Q: Which surface of translation initiation factor IF-3, from Pseudomonadota, does this antibody Fv cover?

Target: MPNAEPPVCKIIDLGKLKYQSRKKASETRRKQKTFEVKEIKIRPNIDTHDYTVKMRAVARFLDEGDKVRITLRFRGREMAHQDLGMKLLEHVKRDSANIAKIESEPKLEGRQMMMILAPR

Starting Fv: VH: QVQLVESGGGVVQPGRSLRLSCAASGFTFSDYAMHWVRQTPDRGLEWVAIIYNNGNLKFYADSVKGRFTISRDNYKNTLYLQMNSLRAEDTAVYFCARAMAVRGSPRLMEYWGQGTLVTVSS VL: DIQMTQSPSTLSASVGDRVTITCRASQSVSNYLAWYQQKPGKAPKLLIYKASNLHTGVPSRFSGSGSGTEFTLTISGLQPDDFVTYYCLQAYDTPTFGQGTKVEIK

Predicted complex (target, then binder):
């Protein structure tokens, strides 16, 4: 119908119009780049299995374009293990070297140790 | 011009070991993560392992954890799969694949070799 | 692991037909879904990545859509070389493939 106006063509399915509007909004949101900072919490005495699970999540977040804050929190007697915590974060740094750059080096802040990784 | 050539397949008995190699050319090998994927007629395609660029980060399928080791030599442009304690269900064609490196995208298998057959039978 | 279920398992069609292959995930995989083509005796070839992006050199008759748990591969105007097997892959977590869809000439 070459001379028809959209509102004149006919009574239009309201569900179709709502769907088209939602689809357009979703497509616009997809095009926006959003940075998030994802937090991954690790205990100083993490075992090998749990370390692997955490590192898989780190790799996925970095591939998605997010930054990753890695936090070690010391509780009670764990404060005596600050050297173990630093060694663990240096290990994370080494393992992530080809997929991440270091935005914030490992550092102790109060009762926690943290670092920030950014996508390369 | 990306080229991946697997080798080291063959017939072995259960419980034995085998080492697969994948020779890479036509691209800068150390810029890419690499995969192993296997295929059988009855189970189809199964992802086996990934190794990241410098070899420090690796992940395995549960079916091969503790038995298989992925490794790479970036000087020789070669990817490896050490397969220990082989079982009949490990019988498959094994492919190496270069991981996709597109920002904001997962590291999918982008370019594949032609495969090497591993048969585990008595 | 996330299970991927393809349908149909086998599809009969003629040259020139438009066909659709569906892949369903057991949980959301966002848009981390790829489609592969495999010819007999050959390695898989990447067609579509991130649900809808056409890989370099892939003909425009191939298209992908979907997100979350349901995805489709559409081939508009089947060519003789398209009568082969297609696989989906999710890469949201531990990569897992669908069981494949064989497209056969009617």

A: It covers a helical face bearing Met55, Arg56, Asp63 and Glu64, plus a loop containing Asn98 and Ile99. Numbering is sequential along each chain; antibody residues are marked VH or VL. All structures and effects here are computed, and none is confirmed by experiment.

Q: The first step is VH Leu57→Ile, where leucine rests against target Met55. What happens?

A: It is predicted to be very harmful, leaving no reliable pose. Isoleucine branches nearer the backbone, which this CDR-H2 position may not accommodate. The starting design remains the parent, the best so far.

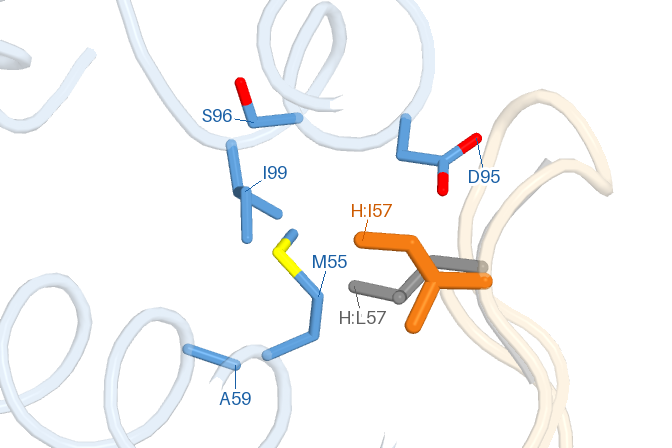
VH Leu57→Ile overlaid on the parent's pose near Met55 and Ile99, with the old side chain gray, the new orange and target residues blue. Dashes in these pictures mark polar contacts in a single prediction; the description keeps to bonds found in a majority of the models.

Q: What about VH Asn53→Asp + VH Asn54→Lys + VH Asn56→Met + VL Thr94→Pro? The first two asparagines contact target Asn98, the third hydrogen-bonds to the Arg94 backbone, and the threonine grazes Arg56.

A: The predicted effect is strongly positive, and this becomes the parent. The pose shifts: VH Asp53 and the backbones of VH Lys54 and Met56 hydrogen-bond to target Asn98, and the methionine meets Ala97. VL Pro94 still only grazes Arg56. A closer fit around Asn98 may be responsible, though this step isolates no replacement.

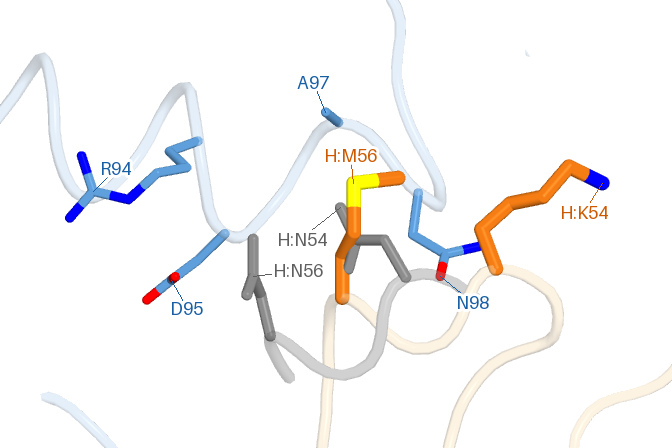
VH Asn54→Lys and VH Asn56→Met with target Arg94, Ala97 and Asn98.

Q: And VH Gly55→Ser + VH Ser105→Thr + VH Arg107→Tyr + VL Tyr32→Leu? The glycine backbone bonds to target Asn98, the serine brushes Asp63, the arginine salt-bridges Asp63, and the tyrosine contacts Arg60 and Glu64.

A: This set is predicted to be very harmful. No dependable pose emerges, and with several contacts disturbed together, blame cannot be assigned.

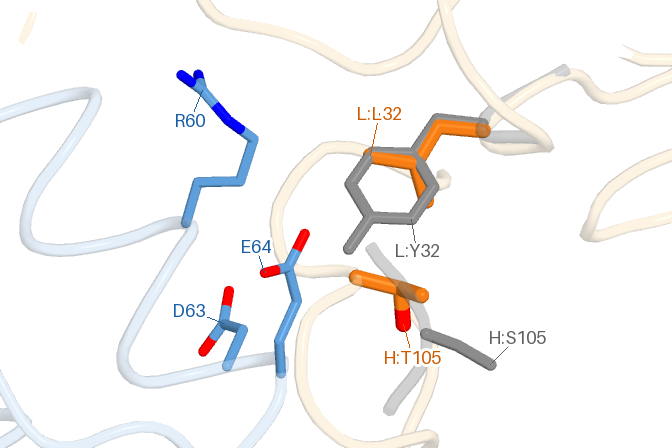
VL Tyr32→Leu and VH Ser105→Thr overlaid near target Arg60, Asp63 and Glu64.

Q: How does VH Gly104→Leu + VL Asp93→Pro fare? The glycine bonds backbone to backbone with target Asp63; the aspartate salt-bridges Arg56.

A: The predicted effect is strongly negative, with the pose left uncertain. Leucine may crowd a close backbone approach, and proline cannot pair with arginine's charge.

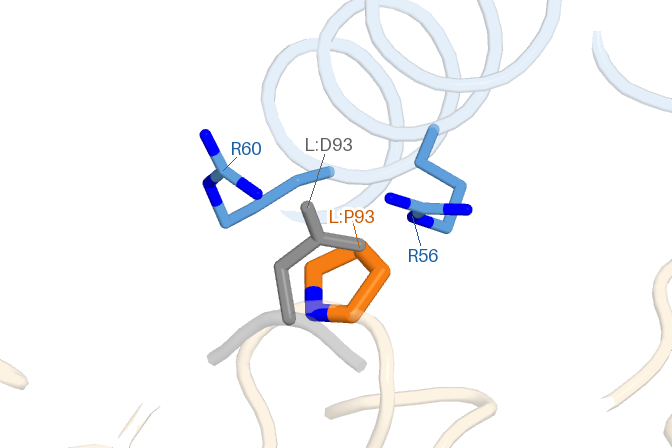
VL Asp93→Pro overlaid near target Arg56 and Arg60.

Q: Next is VH Tyr52→Trp + VH Lys54→Asp + VL Tyr92→Asp + VL Pro94→Thr. In order, the old residues touch target Asn98 and Ile99, Asn98, Arg60 and, faintly, Arg56.

A: Together they are predicted to be very harmful. The Fv has no convincing placement; altered packing at either tyrosine site could contribute.

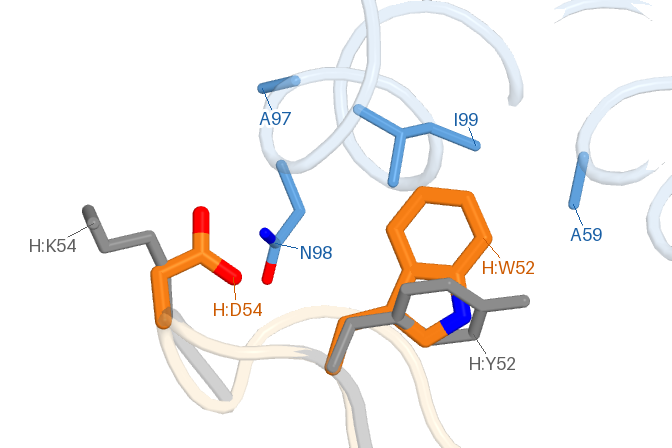
VH Tyr52→Trp and VH Lys54→Asp overlaid near target Asn98 and Ile99.

Q: What of VL Tyr32→Val alone? The tyrosine lies against target Arg60 and Glu64, hydrogen-bonding to the latter.

A: The predicted effect is negative. Valine scarcely reaches Glu64, suggesting that the ring's reach and hydroxyl matter.

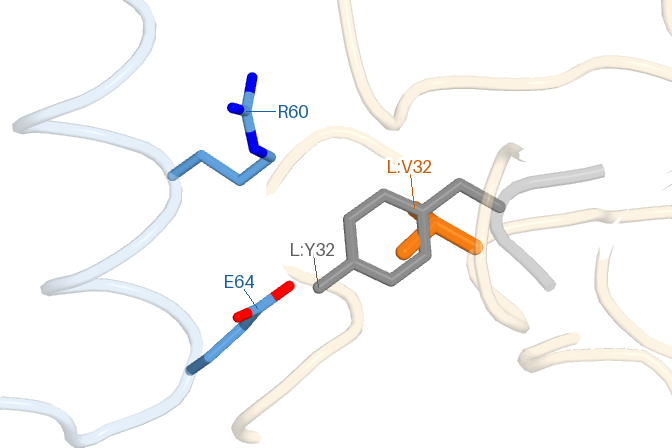
VL Tyr32→Val with target Arg60 and Glu64.

Q: VH Arg103 hydrogen-bonds to the backbone of target Arg120. What does VH Arg103→Thr do?

A: It is predicted to be harmful. Threonine only brushes target Asp63 and is probably too short to stand in for arginine.

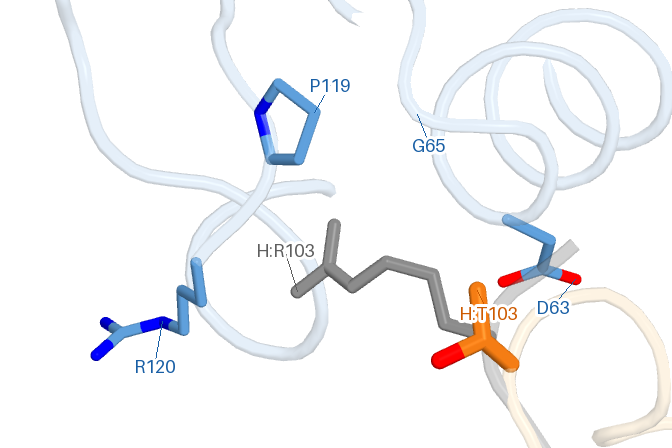
VH Arg103→Thr with target Asp63 and Arg120.

Q: And VH Asp53→Asn, where aspartate hydrogen-bonds to target Asn98?

A: Restoring the original residue is predicted to be very harmful. Asparagine makes only glancing contact, so the charged carboxylate seems the better partner for the Asn98 amide.

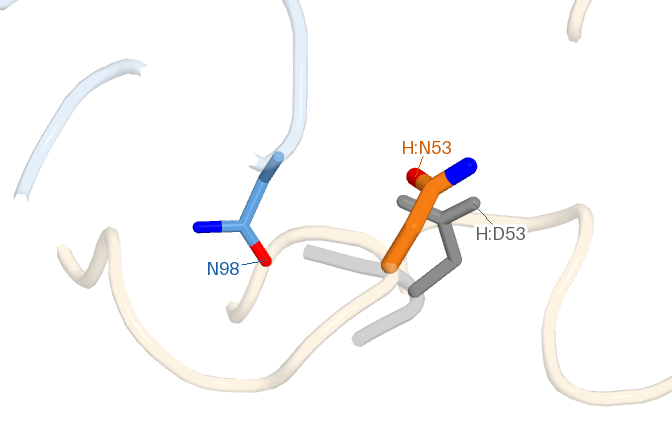
VH Asp53→Asn with target Asn98.

Q: Consider VH Ala101→Lys + VH Arg107→Met. The alanine has no stable contact; the arginine salt-bridges target Asp63.

A: The pair is predicted to be helpful and becomes the parent. Neither new residue holds a lasting contact. However, VH Arg103 trades target Arg120 for Glu64, and the VH Ser105 backbone bonds to Asp63. CDR-H3 may settle differently, though neither replacement can be credited alone.

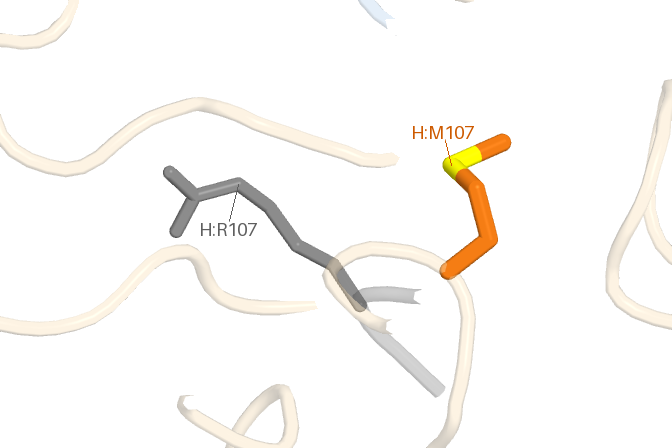
VH Arg107→Met, with the old binder overlaid on the new pose and no target residue near enough to draw.

Q: What comes of VL Asp93→Asn? The aspartate lies against target Arg56 in a salt bridge.

A: The predicted effect is strongly negative. Asparagine is similar in size and still hydrogen-bonds to Arg56, which points to the lost charge as the cause.

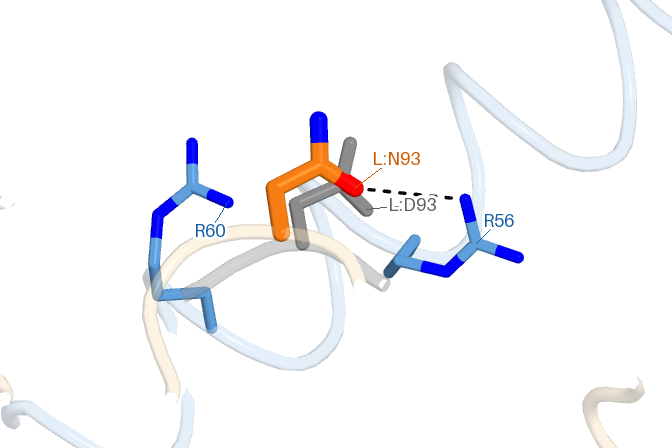
VL Asp93→Asn with target Arg56 and Arg60.

Q: And VH Pro106→Lys, where proline sits against target Asp63?

A: This is predicted to be helpful, giving a new parent. Lysine keeps that contact and adds a backbone hydrogen bond to Asp63, plausibly through the amide hydrogen that proline lacks. Elsewhere, VL Lys50 gains a salt bridge to target Glu64, and the VH Leu57 backbone bonds to Asn98.

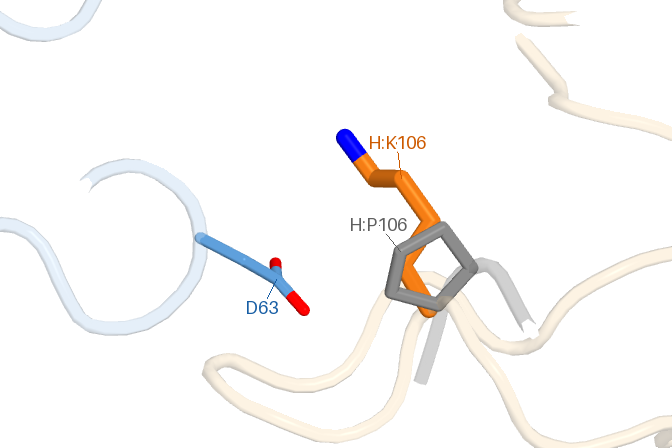
VH Pro106→Lys with target Asp63.

Q: How about VH Phe59→His + VH Gly104→Asn + VL Lys50→Asn + VL Asp93→Trp? Phenylalanine covers target Thr52, Met55, Arg56 and Ala59; glycine bonds to Asp63; lysine and aspartate pair with Glu64 and Arg56.

A: The combination is predicted to be very harmful, and no trustworthy pose results. Losing the charge at VL 93 might suffice, given the earlier asparagine result.

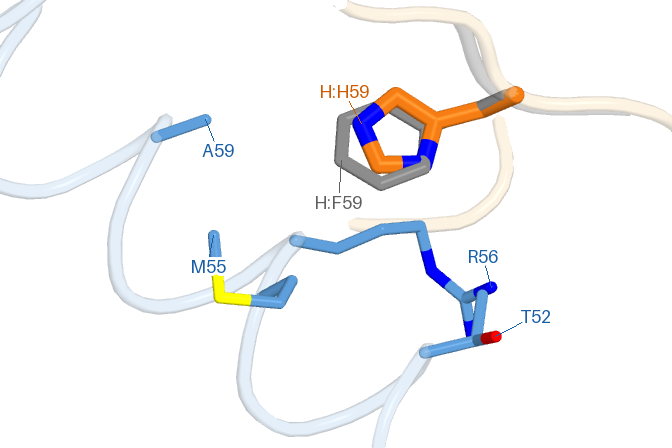
VH Phe59→His overlaid near target Thr52, Met55, Arg56 and Ala59.

Q: VH Arg103 now leans on target Phe35 and Glu64. What about VH Arg103→Asn?

A: The predicted effect is strongly negative, without a settled pose. Like threonine, asparagine lacks arginine's length and charge, and either could matter.

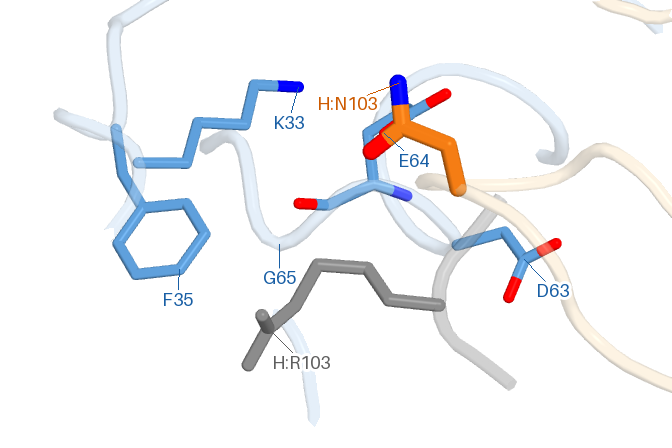
VH Arg103→Asn overlaid near target Phe35 and Glu64.

Q: And VH Tyr52→Arg + VH Lys106→Leu? The tyrosine rests on target Ile99; the lysine contacts Asp63.

A: They are predicted to be very harmful, leaving the placement unresolved. Arginine may suit nonpolar Ile99 poorly, and leucine removes a positive charge near Asp63, but their effects cannot be separated.

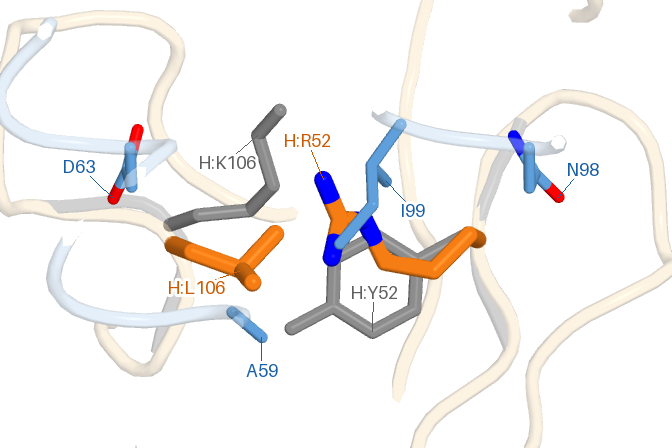
VH Tyr52→Arg and VH Lys106→Leu overlaid near target Asp63 and Ile99.

Q: Which design is best overall?

A: The parent from the VH Pro106→Lys step, predicted to be far better than the start. It also carries VH Asp53, Lys54, Met56, Lys101 and Met107, and VL Pro94.

Final Fv: VH: QVQLVESGGGVVQPGRSLRLSCAASGFTFSDYAMHWVRQTPDRGLEWVAIIYDKGMLKFYADSVKGRFTISRDNYKNTLYLQMNSLRAEDTAVYFCARAMKVRGSKMLMEYWGQGTLVTVSS VL: DIQMTQSPSTLSASVGDRVTITCRASQSVSNYLAWYQQKPGKAPKLLIYKASNLHTGVPSRFSGSGSGTEFTLTISGLQPDDFVTYYCLQAYDPPTFGQGTKVEIK

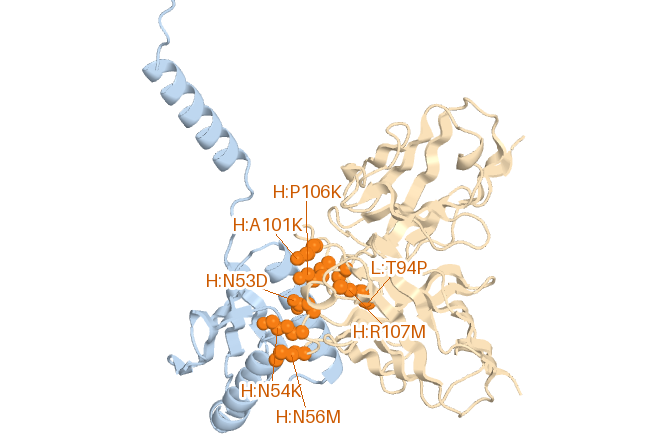
The final complex, with the target pale blue, the binder pale orange and side chains that differ from the start as orange spheres.

Q: What does this target want from a binder?

A: The predictions favor hydrogen bonds to target Asn98 from aspartate at VH 53 and the backbone of VH 54 to 57, with leucine at VH 57. Target Asp63 is held by the backbone of VH 104 to 106, where lysine at 106 beats proline; the salt bridge from VH 107 appears dispensable. They also favor a negative charge at VL 93 facing Arg56, a long, basic side chain at VH 103, and tyrosine at VL 32 against Arg60 and Glu64. Aromatic VH Tyr52, VH Phe59 and VL Tyr92 supply packing, though none is varied alone.

They disfavor neutral amides in place of either aspartate, shorter side chains at VH 103 or VL 32, and even isoleucine at VH 57.